The target is carboxymuconolactone decarboxylase, and the binder is a nanobody.

Target sequence: MEKDRYERGRSLLMDINANNAEKLVESLKDVAPDMHRYVFEFAYGDIYSRPGLDVKTRELATVAALTAMGHLPQLKSHIDAALNTGWTKEEIVEVIMQMAVYAGFPAALNALSAADEVFKRRQ

Starting nanobody, numbered sequentially from its first residue: QVQLQESGGGLVQAGGSLRLSCAASGNTNRINRMGWYRQAPGKEREFVAGIGFTRPDYADSVKGRFTISRDNAKNTVYLQMNSLKPEDTAVYYCAAFNYSGDVLYWGQGTQVTVSS

A model of the two together, with the target as the first chain:
Amino acid sequence: MEKDRYERGRSLLMDINANNAEKLVESLKDVAPDMHRYVFEFAYGDIYSRPGLDVKTRELATVAALTAMGHLPQLKSHIDAALNTGWTKEEIVEVIMQMAVYAGFPAALNALSAADEVFKRRQ
Amino acid sequence: QVQLQESGGGLVQAGGSLRLSCAASGNTNRINRMGWYRQAPGKEREFVAGIGFTRPDYADSVKGRFTISRDNAKNTVYLQMNSLKPEDTAVYYCAAFNYSGDVLYWGQGTQVTVSS
Repeated sequence: MEKDRYERGRSLLMDINANNAEKLVESLKDVAPDMHRYVFEFAYGDIYSRPGLDVKTRELATVAALTAMGHLPQLKSHIDAALNTGWTKEEIVEVIMQMAVYAGFPAALNALSAADEVFKRRQ
Repeated sequence: QVQLQESGGGLVQAGGSLRLSCAASGNTNRINRMGWYRQAPGKEREFVAGIGFTRPDYADSVKGRFTISRDNAKNTVYLQMNSLKPEDTAVYYCAAFNYSGDVLYWGQGTQVTVSS
């Protein structure tokens, strides 16, 4: 049975980070009630669902990118997803530290603090 | 290029339990979800249970009786079947599938027979 891009993306996000899926809908329901649809459809239904790279690997690449750009709220969500798809805390820390090479120590240090917060919450 | 190997089928009395296993080997990086379908004689193959990274999903007919779990390190899924009924008698097929519901790979099947 073929799912449309919305349900494919929603299903994927629910599998790797259900709390983020629910927060995305709820937090924007008044200011931009349709915005979550574009995230479900394009980010997860179209891009993340492409067969050329597995979802676990995509999550680690996303952690690297969000670290370098300094998008800490989204980084915390994707660290959760990286853990859920099977990356260890140690592996996630290694990728964040690697970003100091390319994005500098402030970005890496901020991201390490964000990661520590996620790890402690999951204990 | 992916092989799915089932084990654990057999004959069991009604009310009993069985545990099925399915190990995936080969290039498994494209497998999003794994699970089980079953086919009774003269019927179409039907979904039983599936699991992605975190979320299980069950056919209504097995909810509360069957539990699916996944060992990602071993690329193996398990189906614990409790409170078995004669209508659970079928060949059980391991399946690997995507988030669109397309089955990408099938196992060879294992017979489960539940006698009265």

All the structures and binding outcomes described here were computed; none was measured in an experiment.

### R55T

The first parent sequence was the starting nanobody itself. R55 sits in CDR2, the second of the three binding loops. Its side chain lay against M14 and D15 of the target, and its backbone made a hydrogen bond to D15. The swap put a short, neutral threonine in place of the long, positively charged arginine.

The mutant scored level with the parent sequence, which was kept. T55 held on to the backbone hydrogen bond to D15 but lost the side-chain contacts with M14 and D15. A likely reading is that the retained backbone bond mattered more here than arginine's reach or charge.

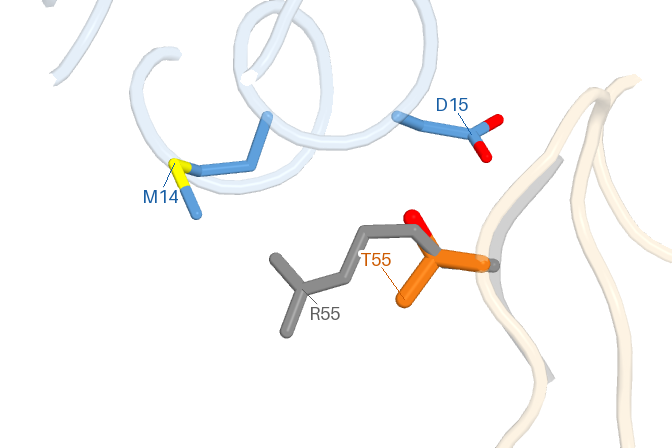
Close-up of R55T near target residues M14 and D15, with the old side chain in gray, the new one in orange and the target's residues in blue. Only one of the repeated predictions is pictured each time, with dashes for its possible hydrogen bonds; only those that persist from model to model count as bonds in the text.

### T54P

T54, the CDR2 neighbor of R55, was bound closely to D15. Its backbone made a hydrogen bond to D15, and its side chain made hydrogen bonds both to the backbone and to the side chain of that same residue. It also touched N84 of the target. The swap replaced threonine with proline.

The mutant was predicted to bind far more weakly than the parent sequence, which stayed in place. The model did not settle on a reliable placement for it, so no new contacts can be described. Proline has no hydroxyl group to offer D15, which probably accounts for at least part of the loss.

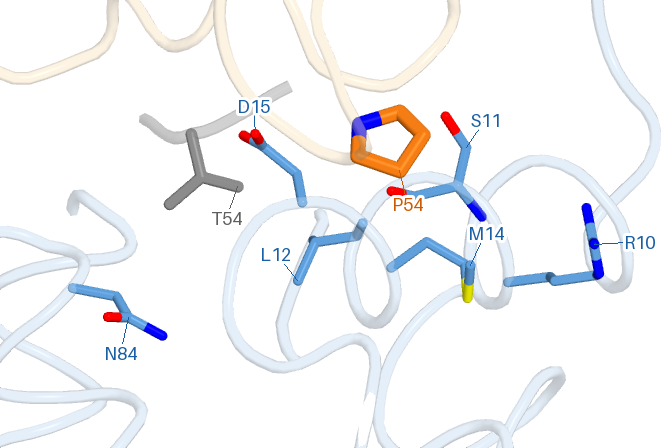
Close-up of T54P, with the mutant laid onto the earlier design's pose, near target residues R10, S11, L12, M14, D15 and N84.

### Y99F

Y99 belongs to CDR3, the third binding loop. It rested against L12 and D15 of the target, and its side chain made a hydrogen bond to D15. Phenylalanine keeps the aromatic ring but lacks the hydroxyl group.

By the score, this mutant was inferior to the parent sequence, so the swap was not carried forward. F99 still touched L12, but its contacts with D15 were gone. The whole pose shifted, and N72, a framework residue outside the binding loops, gained a side-chain hydrogen bond to the backbone of the target's N84. That gain evidently did not compensate. The lost polar link to D15 is a plausible cause, although the shift in pose makes it hard to be sure.

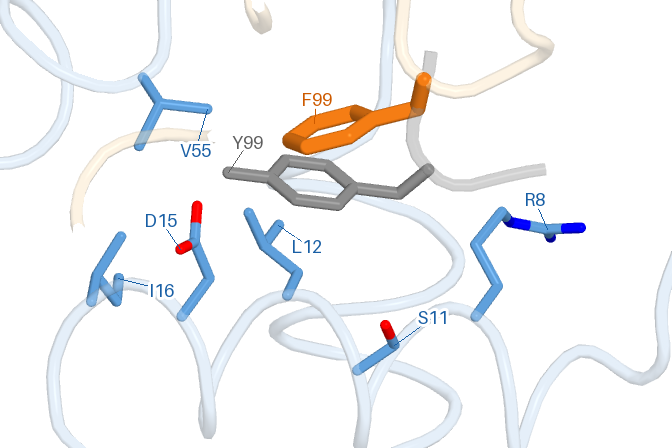
Close-up of Y99F near target residues R8, S11, L12, D15, I16 and V55.

### R55D

This swap returned to R55, which still touched M14 and D15 and still made its backbone hydrogen bond to D15. Aspartate reverses the charge at this position, from positive to negative.

The mutant scored below the parent sequence, which remained unchanged. D55 kept only a marginal contact with D15, and the backbone hydrogen bond disappeared. Two negative charges placed close together tend to repel, which would explain why aspartate was predicted to do worse here than the neutral threonine tried earlier.

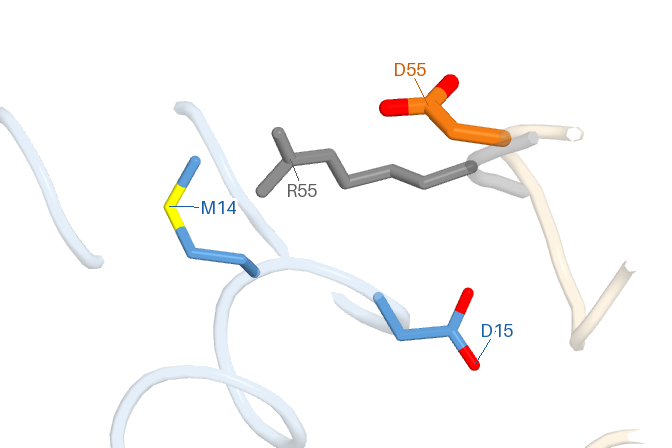
Close-up of R55D near target residues M14 and D15.

### T28L, N32Y and F53Y

Three swaps were made together. In CDR1, the first binding loop, T28 had no lasting contact with the target and N32 only grazed V55. In CDR2, F53 lay against D15, I16, V55 and T85, and its backbone made a hydrogen bond to D15. The swaps brought in leucine at 28 and tyrosine at both 32 and 53.

Together they were predicted to strengthen binding, and the triple mutant became the new parent sequence. Y32 now lay against L12 and D15 and made a side-chain hydrogen bond to D15. Y53 kept its backbone bond to D15 and its contacts with I16, V55 and T85, while L28 touched D54 only slightly. The pose also moved: N29 gained contacts with G52 and L53 and a hydrogen bond to the backbone of G52, whereas T54 lost its contact with N84 and Y99 lost its links to D15. Y32's new partnership with D15 is an attractive explanation, but this mutant alone cannot divide the credit among the three swaps.

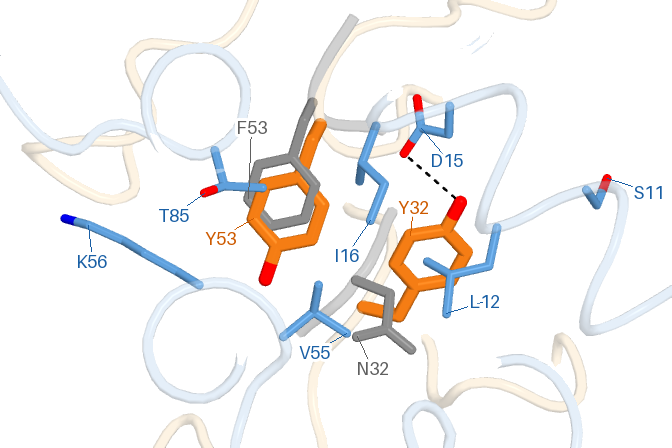
Close-up of F53Y and N32Y near target residues S11, L12, D15, I16, V55, K56 and T85.

### R30S

In the new parent sequence, R30 in CDR1 rested against P51, which lies in a loop of the target. Serine is much smaller and carries no charge.

This mutant was superior by the score, and S30 was carried forward into the parent sequence. The new serine also rested against P51, so the listed contacts were essentially the same before and after. They do not explain the predicted gain. One may suspect that a bulky, charged side chain was simply unnecessary beside a proline, but that remains a guess.

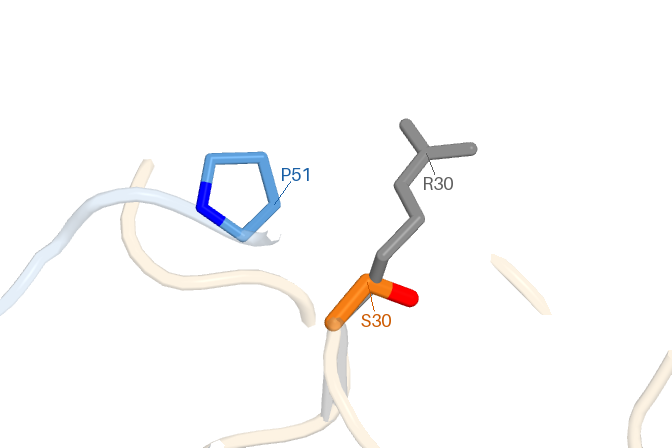
Close-up of R30S near target residue P51.

### Y32F

Y32, which had entered with the triple mutant, touched L12 and D15 and made a side-chain hydrogen bond to D15. Replacing it with phenylalanine removed a single hydroxyl group and left the ring in place.

Predicted binding was much weaker, and the parent sequence kept its tyrosine. F32 still lay against L12 and D15, but without the hydrogen bond. Y99 picked up a contact with L12, while N72 lost both its hydrogen bond to the backbone of N84 and its contact with T85. Since the ring contacts survived, the missing hydroxyl is the likeliest origin of the drop, perhaps along with the changes around N72.

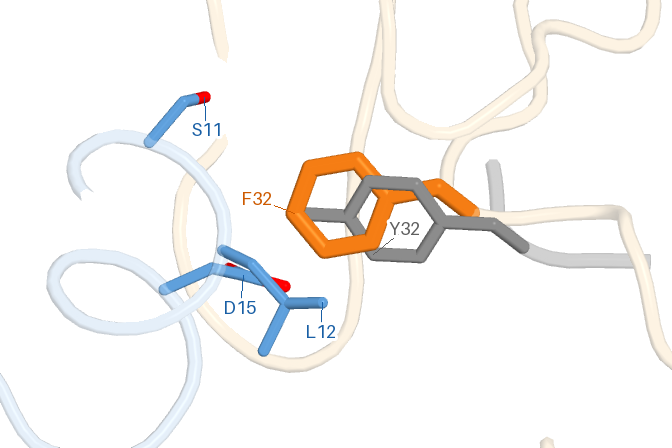
Close-up of Y32F near target residues S11, L12 and D15.

### Y32H

The same tyrosine, with the same contacts to L12 and D15, was next swapped for histidine, a smaller ring that is itself polar.

The mutant scored far below the parent sequence, and Y32 was retained. H32 no longer reached L12 or D15 and only brushed S49 and V55. Y99 rearranged, giving up S49 and V55 for S11, L12 and a hydrogen bond to D15. That replacement did not rescue the score. Polarity alone therefore seems insufficient at position 32; the combination of tyrosine's size and its hydroxyl fits both results.

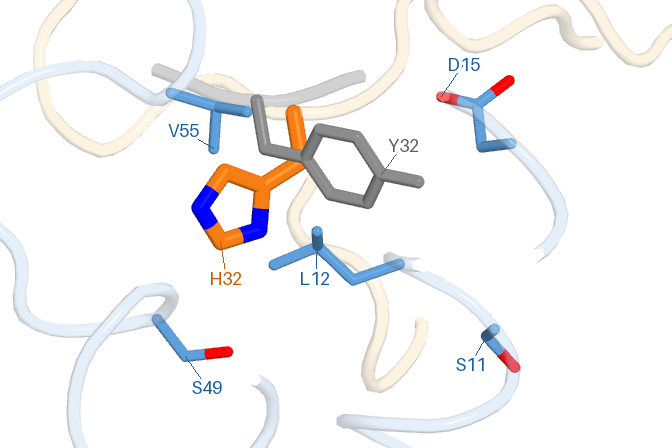
Close-up of Y32H near target residues S11, L12, D15, S49 and V55.

### S100N

S100 in CDR3 made no more than a slight contact with K3 of the target. Asparagine is larger and has an amide group that can form hydrogen bonds.

The score hardly moved, and the parent sequence was left alone. N100 did form a hydrogen bond to R8, yet this brought no predicted benefit. Polar groups at a protein's surface can also bond with water, so the new bond may have been an exchange rather than a gain.

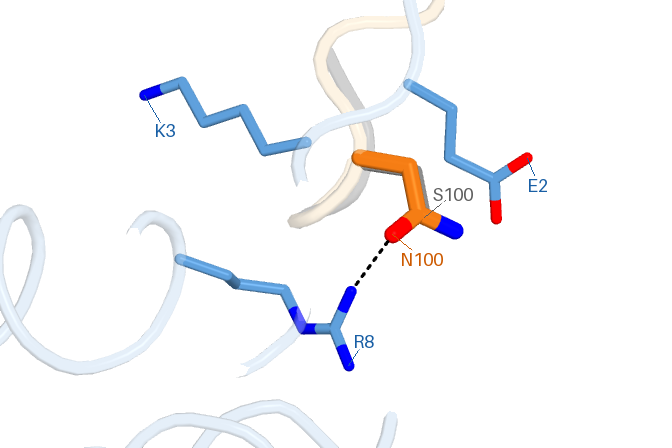
Close-up of S100N near target residues E2, K3 and R8.

### R55K, N98D and Y99F

These three swaps were tested together. R55 touched D15 and made its backbone hydrogen bond to it. N98, in CDR3, had no lasting contact with the target. Y99 lay against S49 and V55, and its side chain made a hydrogen bond to the backbone of V55.

The triple mutant and the parent sequence were predicted to bind about equally well, so nothing was carried forward. K55 reproduced arginine's contacts, as might be expected from another positively charged side chain beside D15. D98 remained without a lasting contact. F99 lost the hydrogen bond but added L12 to its contacts with S49 and V55. Small effects of opposite sign could be hidden in this result, so it does not show that each swap is neutral by itself.

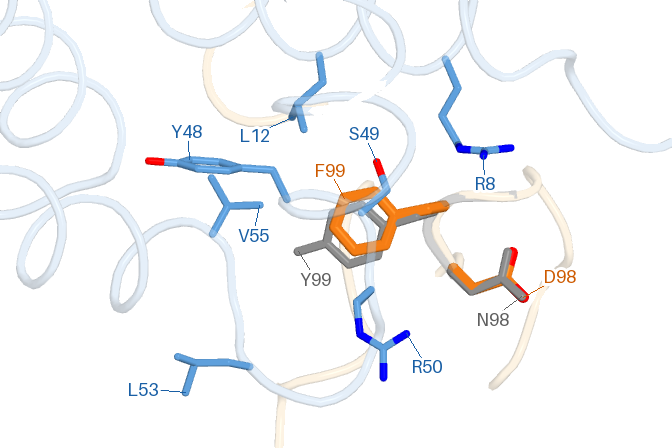
Close-up of Y99F and N98D near target residues R8, L12, Y48, S49, R50, L53 and V55.

### Y99H

Here Y99 was changed alone, starting from the same contacts with S49 and V55 and the same hydrogen bond to the backbone of V55. Histidine is a smaller, more polar ring.

This mutant scored above the parent sequence, and H99 was carried forward. The histidine touched L12 and S49, but the contact with V55 and the hydrogen bond were both gone. On paper it made fewer interactions, so the contacts do not account for the predicted improvement.

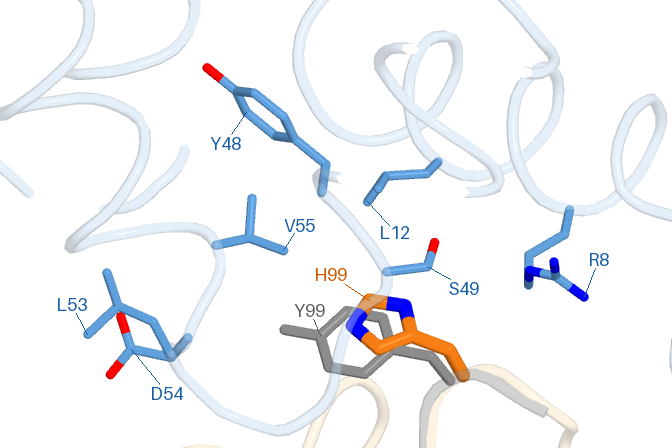
Close-up of Y99H near target residues R8, L12, Y48, S49, L53, D54 and V55.

### S100M

In the updated parent sequence, S100 had no lasting contact with the target. Methionine offered a long, flexible, greasy side chain in its place.

The result was a near tie, and serine stayed. M100 lay against R8, but the added contact earned nothing by the score. A greasy side chain beside a charged one is not an obviously favorable pairing, which may be why.

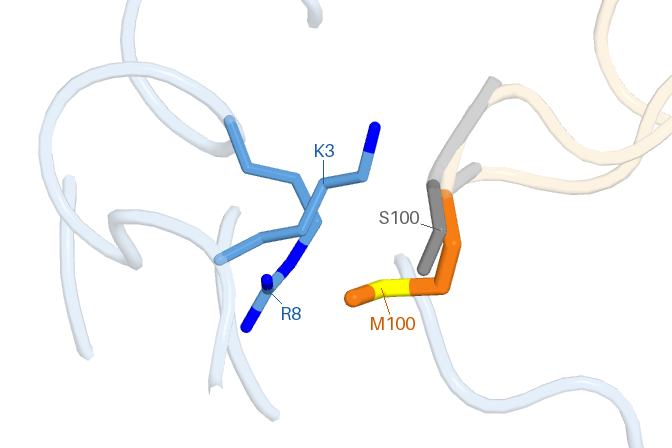
Close-up of S100M near target residues K3 and R8.

### S30P

S30 rested against P51 and shared a backbone-to-backbone hydrogen bond with it. The swap introduced proline, which is rigid and has no polar side chain.

Predicted binding was essentially unchanged, and the parent sequence kept S30. P30 still touched P51, although the hydrogen bond was lost. Contact between two nonpolar proline rings may have offset that loss.

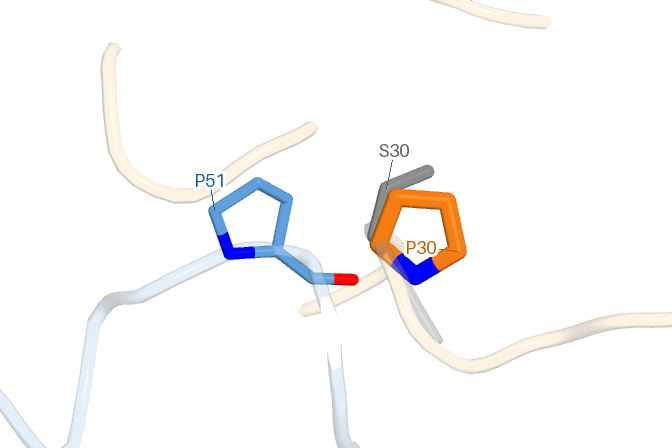
Close-up of S30P near target residue P51.

### Y53I, R55Q and G101S

This mutant combined two swaps in CDR2 with one in CDR3. Y53 touched I16, V55, K56 and T85, with a backbone hydrogen bond to D15. R55 touched D15 and made a backbone bond to it as well. G101 had no lasting contact with the target.

The combination was predicted to weaken binding severely, and all three swaps were dropped. The model gave no dependable pose, so the new contacts are unknown. Isoleucine lacks tyrosine's aromatic ring and hydroxyl, which makes Y53I a reasonable suspect, but no single swap can be blamed from this result.

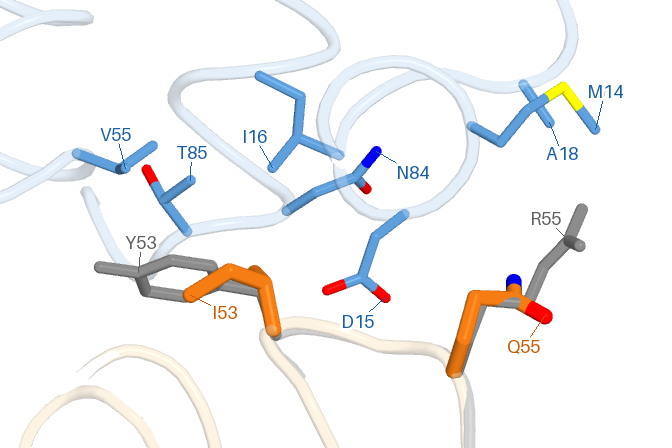
Close-up of Y53I and R55Q near target residues M14, D15, I16, A18, V55, N84 and T85.

### S30R, Y53F and H99Y

These swaps put the starting nanobody's residues back at three positions. S30 had its contact and backbone bond with P51; Y53 had its contacts with I16, V55, K56 and T85 and its backbone bond to D15; H99 touched L12 and S49.

The mutant fell far short of the parent sequence by the score, and none of the swaps was kept. R30 still touched P51 but lost the backbone bond. F53 kept everything except its contact with K56. Y99 returned to S49 and V55, with a hydrogen bond to the backbone of V55, and T54 regained N84. The drop agrees with the earlier predicted gains from R30S and Y99H, but the share due to Y53F cannot be separated.

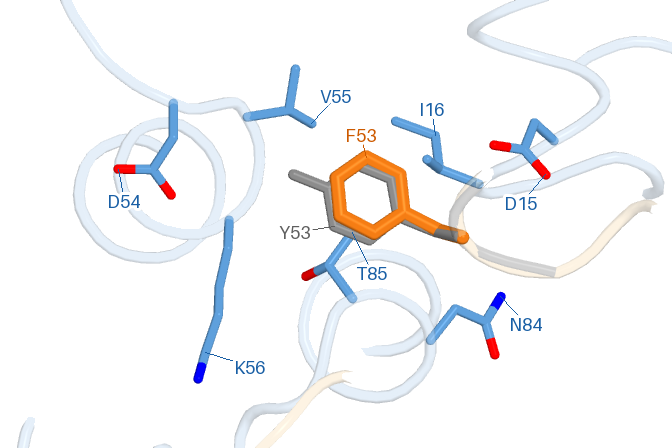
Close-up of Y53F near target residues D15, I16, D54, V55, K56, N84 and T85.

### G101N

G101 in CDR3 had no lasting contact with the target. Asparagine added a polar side chain there.

The mutant matched the parent sequence by the score, and glycine was kept. N101 found no lasting contact either, which is consistent with a position that sits away from the interface.

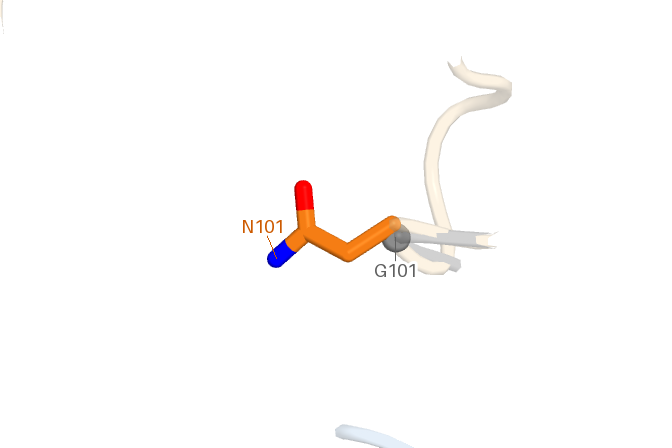
Close-up of G101N, where no target residue is close enough to be drawn.

### What this target wants from a binder

The best design overall was the parent sequence that emerged from Y99H. It differs from the starting nanobody by T28L, R30S, N32Y, F53Y and Y99H, and it scored far above it.

Final nanobody: QVQLQESGGGLVQAGGSLRLSCAASGNLNSIYRMGWYRQAPGKEREFVAGIGYTRPDYADSVKGRFTISRDNAKNTVYLQMNSLKPEDTAVYYCAAFNHSGDVLYWGQGTQVTVSS

The predictions favor a binder that gathers around D15. Position 32 should be tyrosine: removing its hydroxyl or replacing it with histidine each cost a great deal by the score. Position 54 calls for threonine's hydrogen bonds to D15, and proline should be avoided. Position 55 can be arginine or threonine, and probably lysine, but not aspartate, whose negative charge faces another one.

Around this center, Y53 covers I16, V55, K56 and T85. An aromatic residue looks sensible there, though tyrosine's advantage over phenylalanine was never tested alone. At position 30, next to P51, small serine or proline was favored over arginine. Position 99 favored histidine, for reasons the contacts leave open. N29, which reaches G52, L53 and D54, and N72, which reaches N84 and T85, also support the modelled interface, but neither was varied.

Finally, new contacts at the edge deserve caution. Changes at position 100 reached R8 without any predicted benefit, and G101N reached nothing. The predictions favor protecting the links to D15 before adding contacts elsewhere.

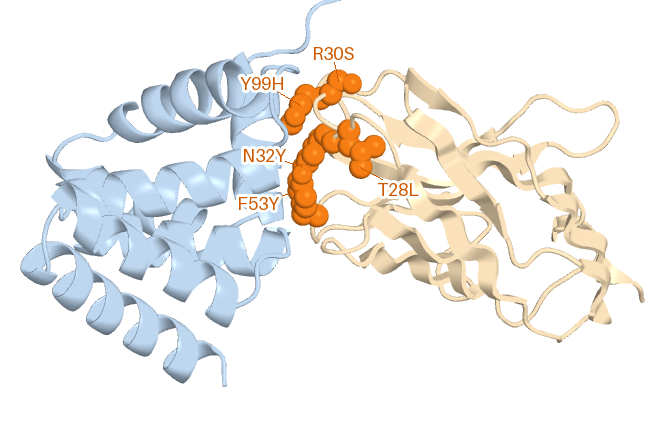
The whole final complex, with the target in pale blue, the binder in pale orange and the side chains that differ from the start shown as orange spheres.